# Designing a nanobody for the G105 loop of a response regulator

The surface covered here belongs to a response regulatory domain-containing protein from Chloroflexota. At its centre is a loop, G105, I106 and P107. On one side a helix offers I101, Q102, E103 and S104. On the other, strand residues C108 and L109 lead towards a helix lined with A120, A121, A124 and L125. L83 sits at the edge. The patch is largely greasy, with exposed backbone in the loop and a negative charge at E103.

The binder is a nanobody, a single antibody domain that makes contact mainly through three loops, CDR1 to CDR3. Residues are counted straight along each chain, not by an antibody numbering scheme. Every structure and every outcome below comes from computer prediction; nothing was measured in an assay.

Target: MTRTEKNKKKILLVEDEPIVGRLCTRILNAEGFEVDFVPDGRMAMRAVENTDYDLCVSDIRLPGLTGIELYERLKENKPELSLRMIFITGDTMNVNVRSFIQESGIPCLMKPFTPEKLVAAVKALLE

Starting binder: EVQLVESGGGVVQPGGSLRLSCVASRIKFRQHSFAWYRQTPGNQRDWLATIQIIDIEFYADSVKGRFTVSRDNAKNTVYLQMNSLRPEDTALYYCRDLRYDYWGQGTLVTVSS

In silico complex, binder last:
């Protein structure tokens, strides 16, 4: 951490691909955000129990608890965090996932996405 | 309290165009995604298009290429540009705030020869 720590926004990043996780962490760190990176939805649920996050970025496809299931758990347990969630995905989505994304209102970034798109989505939700 | 007001509906000939507007109030508009739906009598509301907070757009296959969703954050307004209208596009058109799940009252579009 290279800046004053007061008021630094903290982001939970949930991504099972280490290269994508490192890239997203680097992008968000460069914008002054603190990032905790976890590889699956179960670890994400444990992380939110131990830390207050301002925003969550999650892959939709995760081992075990999916990104959509994570969102549904957060709606029940951490409703403010559920309103500050962004999905990322690189996959062809089945009909149910596609319908969820199209009608949920949760921002979804398709891989490959630009650093600018990720930062813009994060900043919009944190304003 | 969230309020959505649709406008721009009317009667138009086949092949014509209309632009619908949805003005949202009492929200942080930039943090909300919106969708357009339509409904014919006796049927469920059909999803048509979604615009997300960073201007990412999704379209139903039935309207892709003919309809365009857009937003103007300065005016707290979502638009649906409808081109090449067909009689089967006749419906009540709704704007929906997807963050808080609010619906407008709808605006009627009639496409008739």
């Amino acid at each position: 951490m290279t800046r004053t720590e007061k008021n630094k926004k903290k982001i939970l990043l949930v991504e099972d691909e280490p290269i994508v996780g490192r890239l997203c962490t680097r992008i968000l760190n460069a914008e002054g955000f603190e990032v905790d990176f976890v590889p699956d939805g179960r670890m994400a649920m444990r992380a939110v129990e131990n830390t207050d996050y301002d925003l969550c970025v999650s892959d939709i496809r995760l081992p075990g608890l999916t990104g959509i299931e994570l969102y549904e758990r957060l709606k029940e347990n951490k409703p403010e965090l559920s309103l500050r969630m962004i999905f990322i995905t690189g996959d062809t989505m089945n009909v149910n996932v596609r319908s969820f994304i199209q009608e949920s209102g949760i921002p979804c970034l398709m891989k490959p996405f630009t650093p600018e798109k990720l930062v813009a989505a994060v900043k919009a939700l944190l304003e | 309290e969230v309020q959505l007001v649709e406008s721009g509906g009317g009667v138009v000939q086949p092949g014509g165009s209309l632009r619908l507007s949805c003005v949202a109030s009492r929200i942080k508009f930039r943090q909300h995604s919106f969708a357009w739906y339509r409904q014919t009598p006796g049927n469920q509301r059909d999803w048509l298009a979604t615009i997300q907070i960073i201007d990412i757009e999704f379209y139903a296959d039935s309207v892709k290429g003919r309809f365009t969703v857009s937003r103007d954050n300065a005016k707290n307004t979502v638009y649906l540009q409808m081109n090449s209208l067909r009689p089967e596009d006749t419906a009540l058109y709704y704007c929906r705030d997807l963050r808080y799940d609010y619906w407008g009252q709808g605006t009627l579009v009639t496409v008739s020869s």

## 1. T50→E/L98→E

Both edits put an acid where there was none. In the starting design, CDR2 residue T50 hydrogen-bonded to the backbone of the target's Q102 and packed against it, while CDR3 residue L98 lay against E103 and G105. Adding T50→E/L98→E to the binder should make binding much weaker. The model found no placement it could trust, so there are no new contacts to read. One likely reason is repulsion, since L98 already sat against the negatively charged E103. The starting design remained the template.

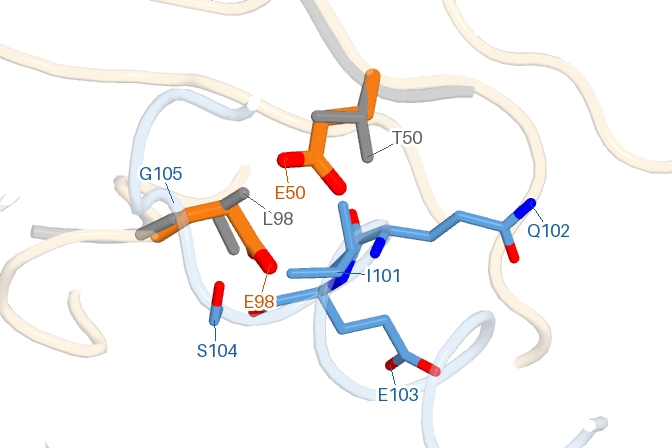
Binder edits T50→E and L98→E, old side chains gray and new ones orange, laid onto the earlier pose beside target residues Q102, E103 and G105 in blue. These views use one predicted model apiece and draw its polar contacts as dashes; only those that persist from model to model count as bonds in the text.

## 2. I56→Q

I56, in CDR2, only grazed the target's C108 and L109. This edit swapped its greasy side chain for a polar amide. The I56→Q variant's affinity probably stays level with the running best, and the template did not change. Q56 made equally light contact, now with C108 and M110. Elsewhere, the binder's R96 lost its salt bridge with E103 while Y100 gained packing on L83. A side chain this loosely engaged probably has little to lose by becoming polar.

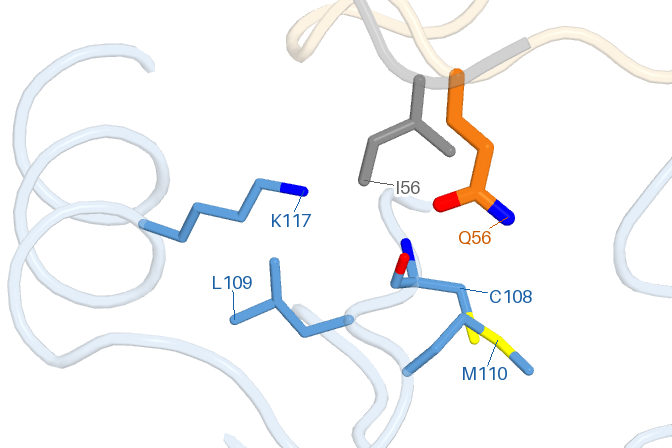
Binder edit I56→Q near target residues C108, L109 and M110.

## 3. I53→V/F58→Y/L98→P

Three edits came together. In CDR2, I53 packed on P107 and L125, and F58 on I101 and Q102; in CDR3, L98 packed on E103 and G105. I53→V/F58→Y/L98→P seems to enhance affinity, and this design became the new template. V53 now packed on A124, Y58 kept both of F58's partners, and P98 moved to S104. R99 picked up G105 and I106, and Y100 reached L83, though Q31 and Y37 each lost a hydrogen bond. Proline's rigidity may help hold CDR3 in a useful shape, but the three edits cannot be credited separately.

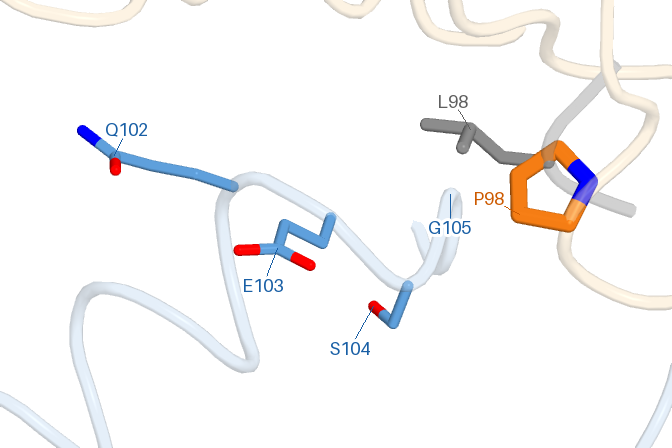
Binder edit L98→P near target residues E103, S104 and G105.

## 4. T50→D

Here T50 was edited alone, giving up a hydroxyl that hydrogen-bonded to the backbone of Q102 for a carboxylate. Adding T50→D to the binder should make binding much weaker, so the template stood. The model no longer settled on a reliable pose. The likely problem is a charge that must shed its water in a spot where a small neutral group had fitted.

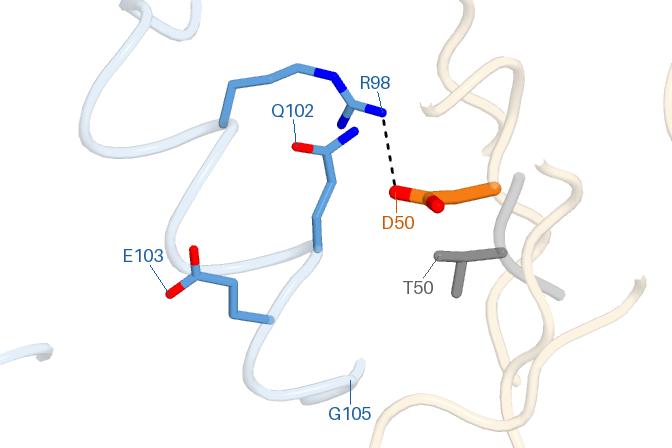
Binder edit T50→D near target residues R98, Q102 and E103.

## 5. Q52→D

Q52, in CDR2, hydrogen-bonded to the backbone of I106 and C108 and packed on P107. The edit replaced it with a shorter, negatively charged side chain. The Q52→D variant's affinity probably rises above the running best, and D52 joined the template. Yet D52 made only light contact with G105 and P107. The listed contacts therefore don't explain the gain.

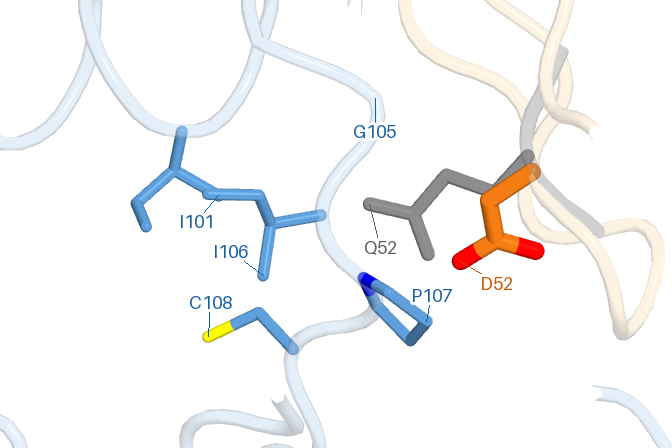
Binder edit Q52→D near target residues G105, I106, P107 and C108.

## 6. T50→Q/I54→Q/P98→S

T50 still held the backbone of Q102, I54 in CDR2 packed on A120 and A121, and P98 packed on S104. All three were changed, two of them to glutamine. T50→Q/I54→Q/P98→S seems to diminish affinity severely, and the template was kept. No dependable pose emerged. Placing a polar amide against two alanines probably costs something at position 54, but the share of each edit is unknown.

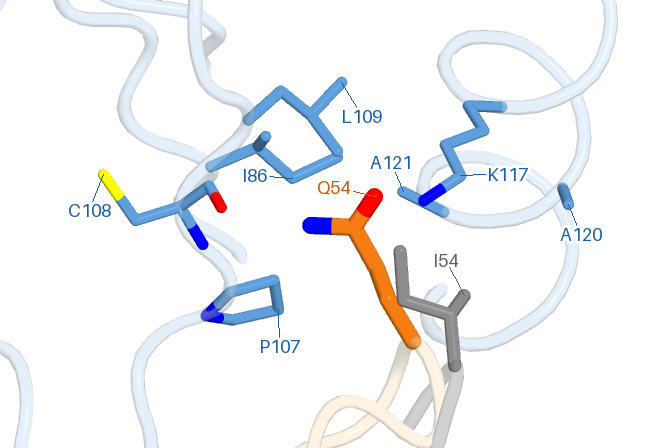
Binder edit I54→Q, laid onto the earlier pose, near target residues L109, A120 and A121.

## 7. T50→Q/D52→F/I56→T

This design again lengthened T50, the partner of Q102's backbone. It also turned D52, lightly placed by G105 and P107, into a large aromatic, and trimmed I56, which brushed C108. Adding T50→Q/D52→F/I56→T to the binder should make binding much weaker, leaving the template as it was. The model again gave no trustworthy pose. Bulk at positions 50 and 52 may crowd the loop, though the edits were not separated.

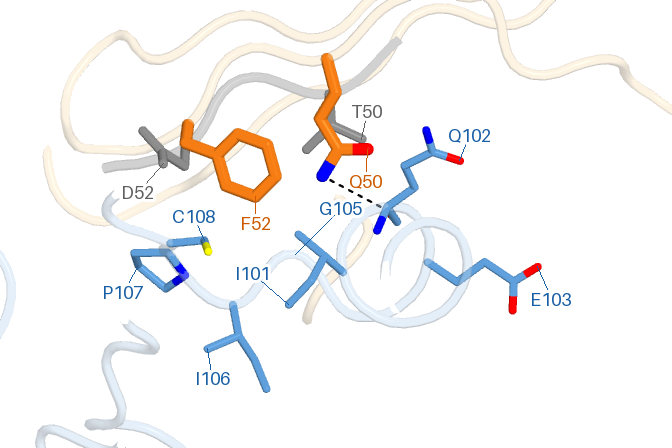
Binder edits T50→Q and D52→F near target residues Q102, G105 and P107.

## 8. T50→H

T50 was edited alone once more, this time to histidine, which can also form hydrogen bonds but is larger. The T50→H variant's affinity probably sinks far below the running best, and the template held. H50 kept the hydrogen bond to the backbone of Q102 and even packed on that residue. Around it, however, W47 lost its packing on E103 and Y58 its packing on Q102. The ring's extra size probably pushed these neighbours out of place.

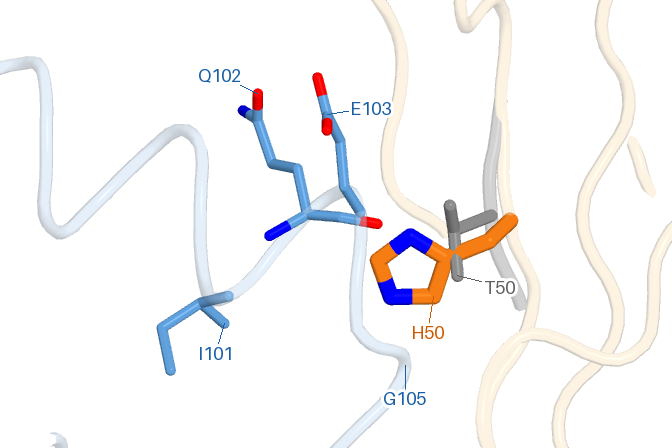
Binder edit T50→H near target residues I101, Q102 and E103.

## 9. T50→V

Valine is close to threonine in size and shape but has no hydroxyl, so this edit tested the bond from T50 to Q102's backbone almost in isolation. T50→V seems to diminish affinity, plainly though less drastically than the other single edits here. The template was unchanged. V50 only skimmed Q102 and G105, and the lost hydrogen bond is the likely cause.

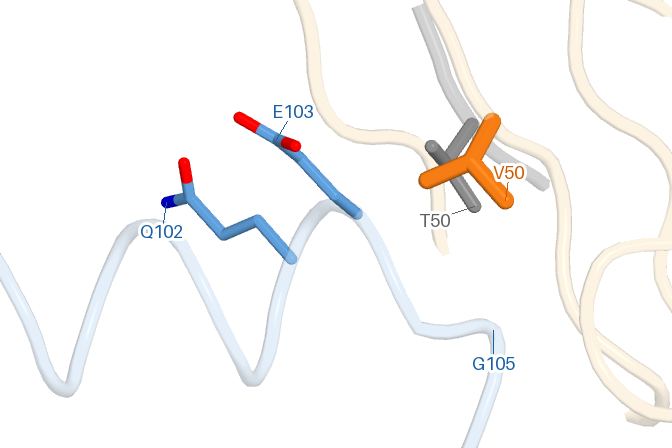
Binder edit T50→V near target residues Q102, E103 and G105.

## 10. S33→V/T50→E/Y58→E

S33, in CDR1, hydrogen-bonded to the backbone of G105 and packed on it; T50 and Y58 both met Q102. The edits removed one hydroxyl and brought in two acids. Adding S33→V/T50→E/Y58→E to the binder should make binding much weaker, so the template stayed put. The model offered no reliable pose. Valine cannot replace serine's hydrogen bond, and two negative charges close together probably add strain, but the blame cannot be divided.

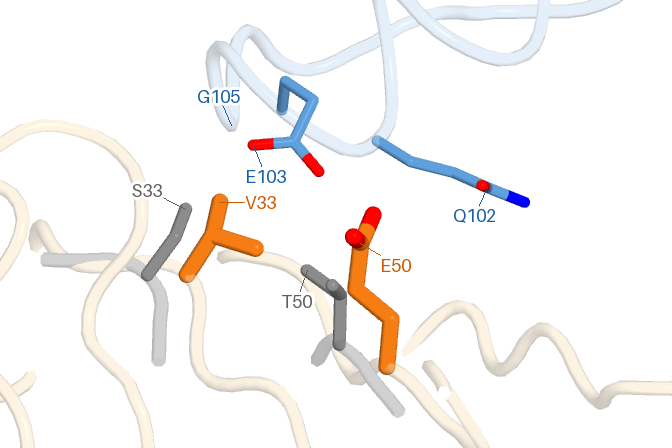
Binder edits S33→V and T50→E near target residues Q102, E103 and G105.

## 11. I56→T/E57→T

These neighbours lie at the rim of CDR2. I56 grazed C108, and E57 had no steady contact with the target. The I56→T/E57→T variant's affinity probably rises above the running best, and both threonines entered the template. Neither formed a lasting contact, so the interface doesn't show where the gain comes from, or which edit supplies it.

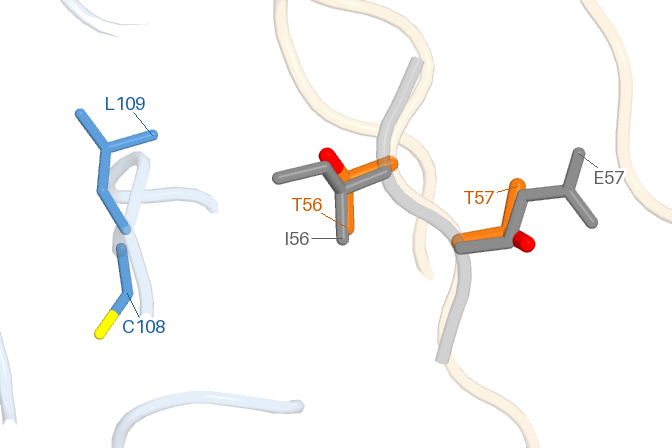
Binder edits I56→T and E57→T near target residues C108 and L109.

## 12. I54→M/R99→H

I54 packed on A120 and A121. R99, in CDR3, hydrogen-bonded to the backbone of L83 and packed on G105 and I106. I54→M/R99→H seems to diminish affinity, and the template was retained. The whole pose shifted. M54 packed on A121 and A124, while H99 turned to Y71, K75, S82 and L83, leaving G105 and I106. Histidine's shorter reach may be part of the reason, though M54 could contribute too.

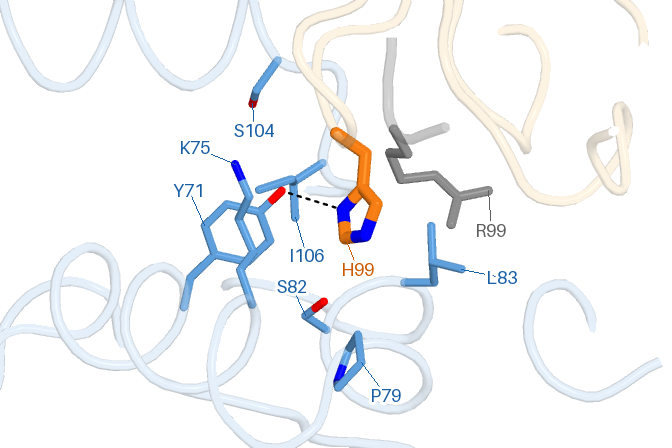
Binder edit R99→H near target residues Y71, K75, S82 and L83.

## 13. S33→R/I54→A/Y58→F

S33 held G105, I54 packed on A120 and A121, and Y58 packed on Q102. The edits made the first large and charged, shrank the second and took a hydroxyl from the third. Adding S33→R/I54→A/Y58→F to the binder should make binding much weaker, and the template was not replaced. No credible pose was found. Arginine is probably too bulky for a place where serine sat directly against G105, but the other edits may matter as well.

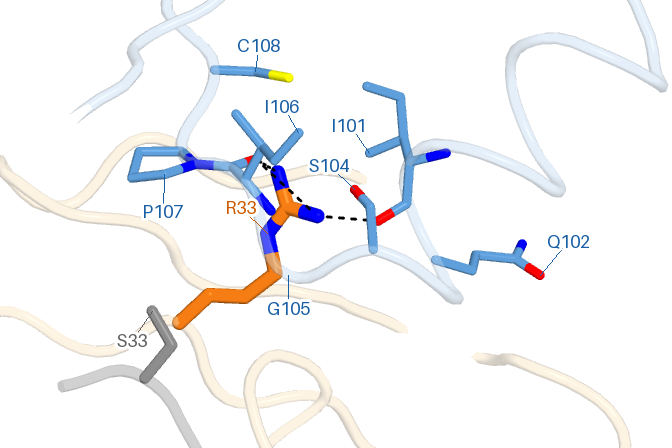
Binder edit S33→R near target residues Q102, G105 and I106.

## 14. V53→Y

V53 packed on A124 and L125, and the edit gave it a much larger aromatic side chain. The V53→Y variant's affinity probably stays level with the running best, so the template carried on. Y53 kept both partners, added P107 and A121, and hydrogen-bonded to the backbone of A121. Meanwhile I54 let go of A120. The position seems to accept bulk, but the extra contacts brought no predicted gain.

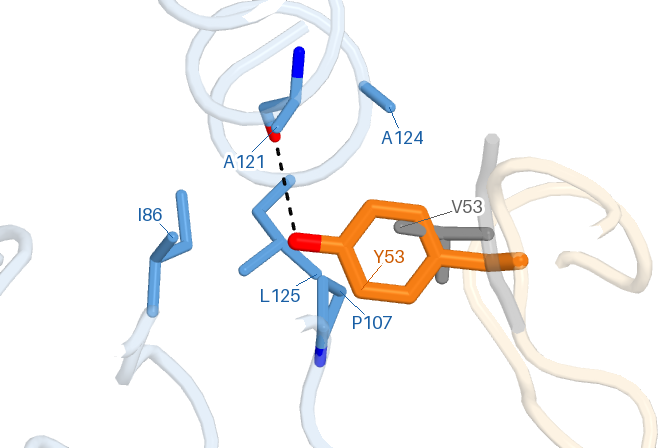
Binder edit V53→Y near target residues P107, A121, A124 and L125.

## 15. D52→E/I54→L/Y100→R

D52 lightly touched G105, P107 and C108, I54 packed on A120 and A121, and Y100 in CDR3 packed on L83. D52→E/I54→L/Y100→R seems to diminish affinity, and the template survived. E52 packed on G105, L54 kept only A121, and R100 still lay on L83. A charged arginine is probably a poorer match for that leucine than an aromatic ring, though any of the three edits could be responsible.

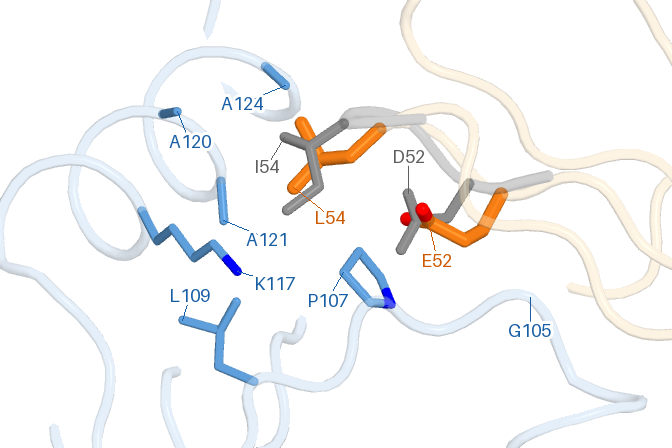
Binder edits D52→E and I54→L near target residues G105, A120 and A121.

## 16. D52→I/P98→H

The last design made D52 greasy and replaced P98, which packed on S104, with histidine. Adding D52→I/P98→H to the binder should make binding much weaker, so the template went unchanged. I52 packed on G105 and P107, and H98 gained a hydrogen bond to the backbone of S104 along with packing on G105 and I106. R99 lost its packing on those last two residues, and I54 lost A120. With gains and losses on both sides, the contacts don't account for so large a drop.

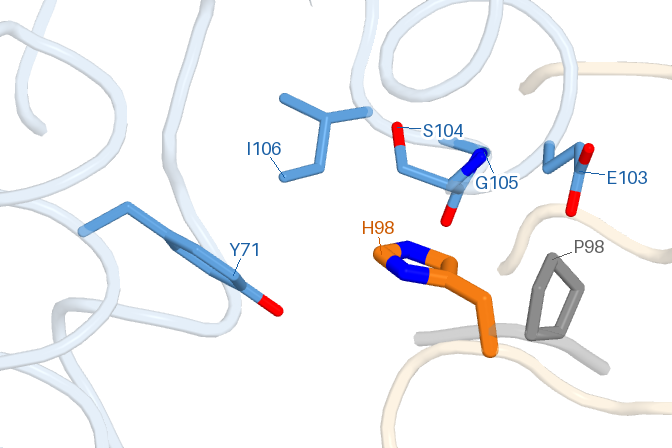
Binder edit P98→H near target residues E103, S104, G105 and I106.

## The final design

The best design overall is the one from trial 11, carrying Q52→D, I53→V, I56→T, E57→T, F58→Y and L98→P. Its predicted affinity is far better than the starting binder's, and its modelled pose is confident.

Final binder: EVQLVESGGGVVQPGGSLRLSCVASRIKFRQHSFAWYRQTPGNQRDWLATIDVIDTTYYADSVKGRFTVSRDNAKNTVYLQMNSLRPEDTALYYCRDPRYDYWGQGTLVTVSS

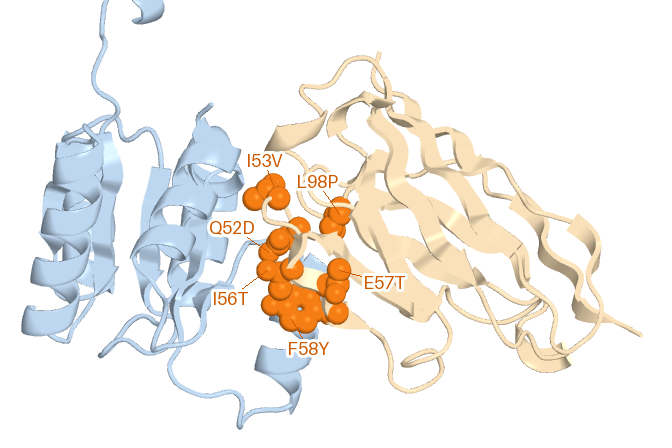
The whole final complex, target in pale blue and binder in pale orange, with the side chains that differ from the start as orange spheres.

## What this target wants from a binder

The clearest lesson is at position 50. The predictions favor threonine, small and able to hydrogen-bond to the backbone of Q102. Valine lost that bond, histidine kept it but disturbed its neighbours, and aspartate fared badly alone. Glutamate and glutamine failed too, though only in combinations.

Around the G105 loop, a small hydroxyl at 33 looks suitable, as both designs that replaced it did poorly alongside other edits. Aspartate is favored at 52 over glutamine; phenylalanine, glutamate and isoleucine appeared there only in losing combinations.

Against the alanine-rich helix, isoleucine at 54 remains the safest choice, since glutamine, methionine, alanine and leucine all came in losing sets. Position 53 is more tolerant, taking valine or tyrosine equally well.

Tyrosine at 58 and proline at 98 arrived in a winning set, and no later set that changed them did better. Arginine at 99, reaching the backbone of L83, and an aromatic at 100, resting on its side chain, also look worth keeping, with the same caution about mixed edits. At the rim, 56 accepts polar residues, and threonines at 56 and 57 are favored as a pair.

What to avoid is a charge or extra bulk at position 50, and probably acids facing E103. More contacts alone are no guide: some designs gained them without any predicted benefit.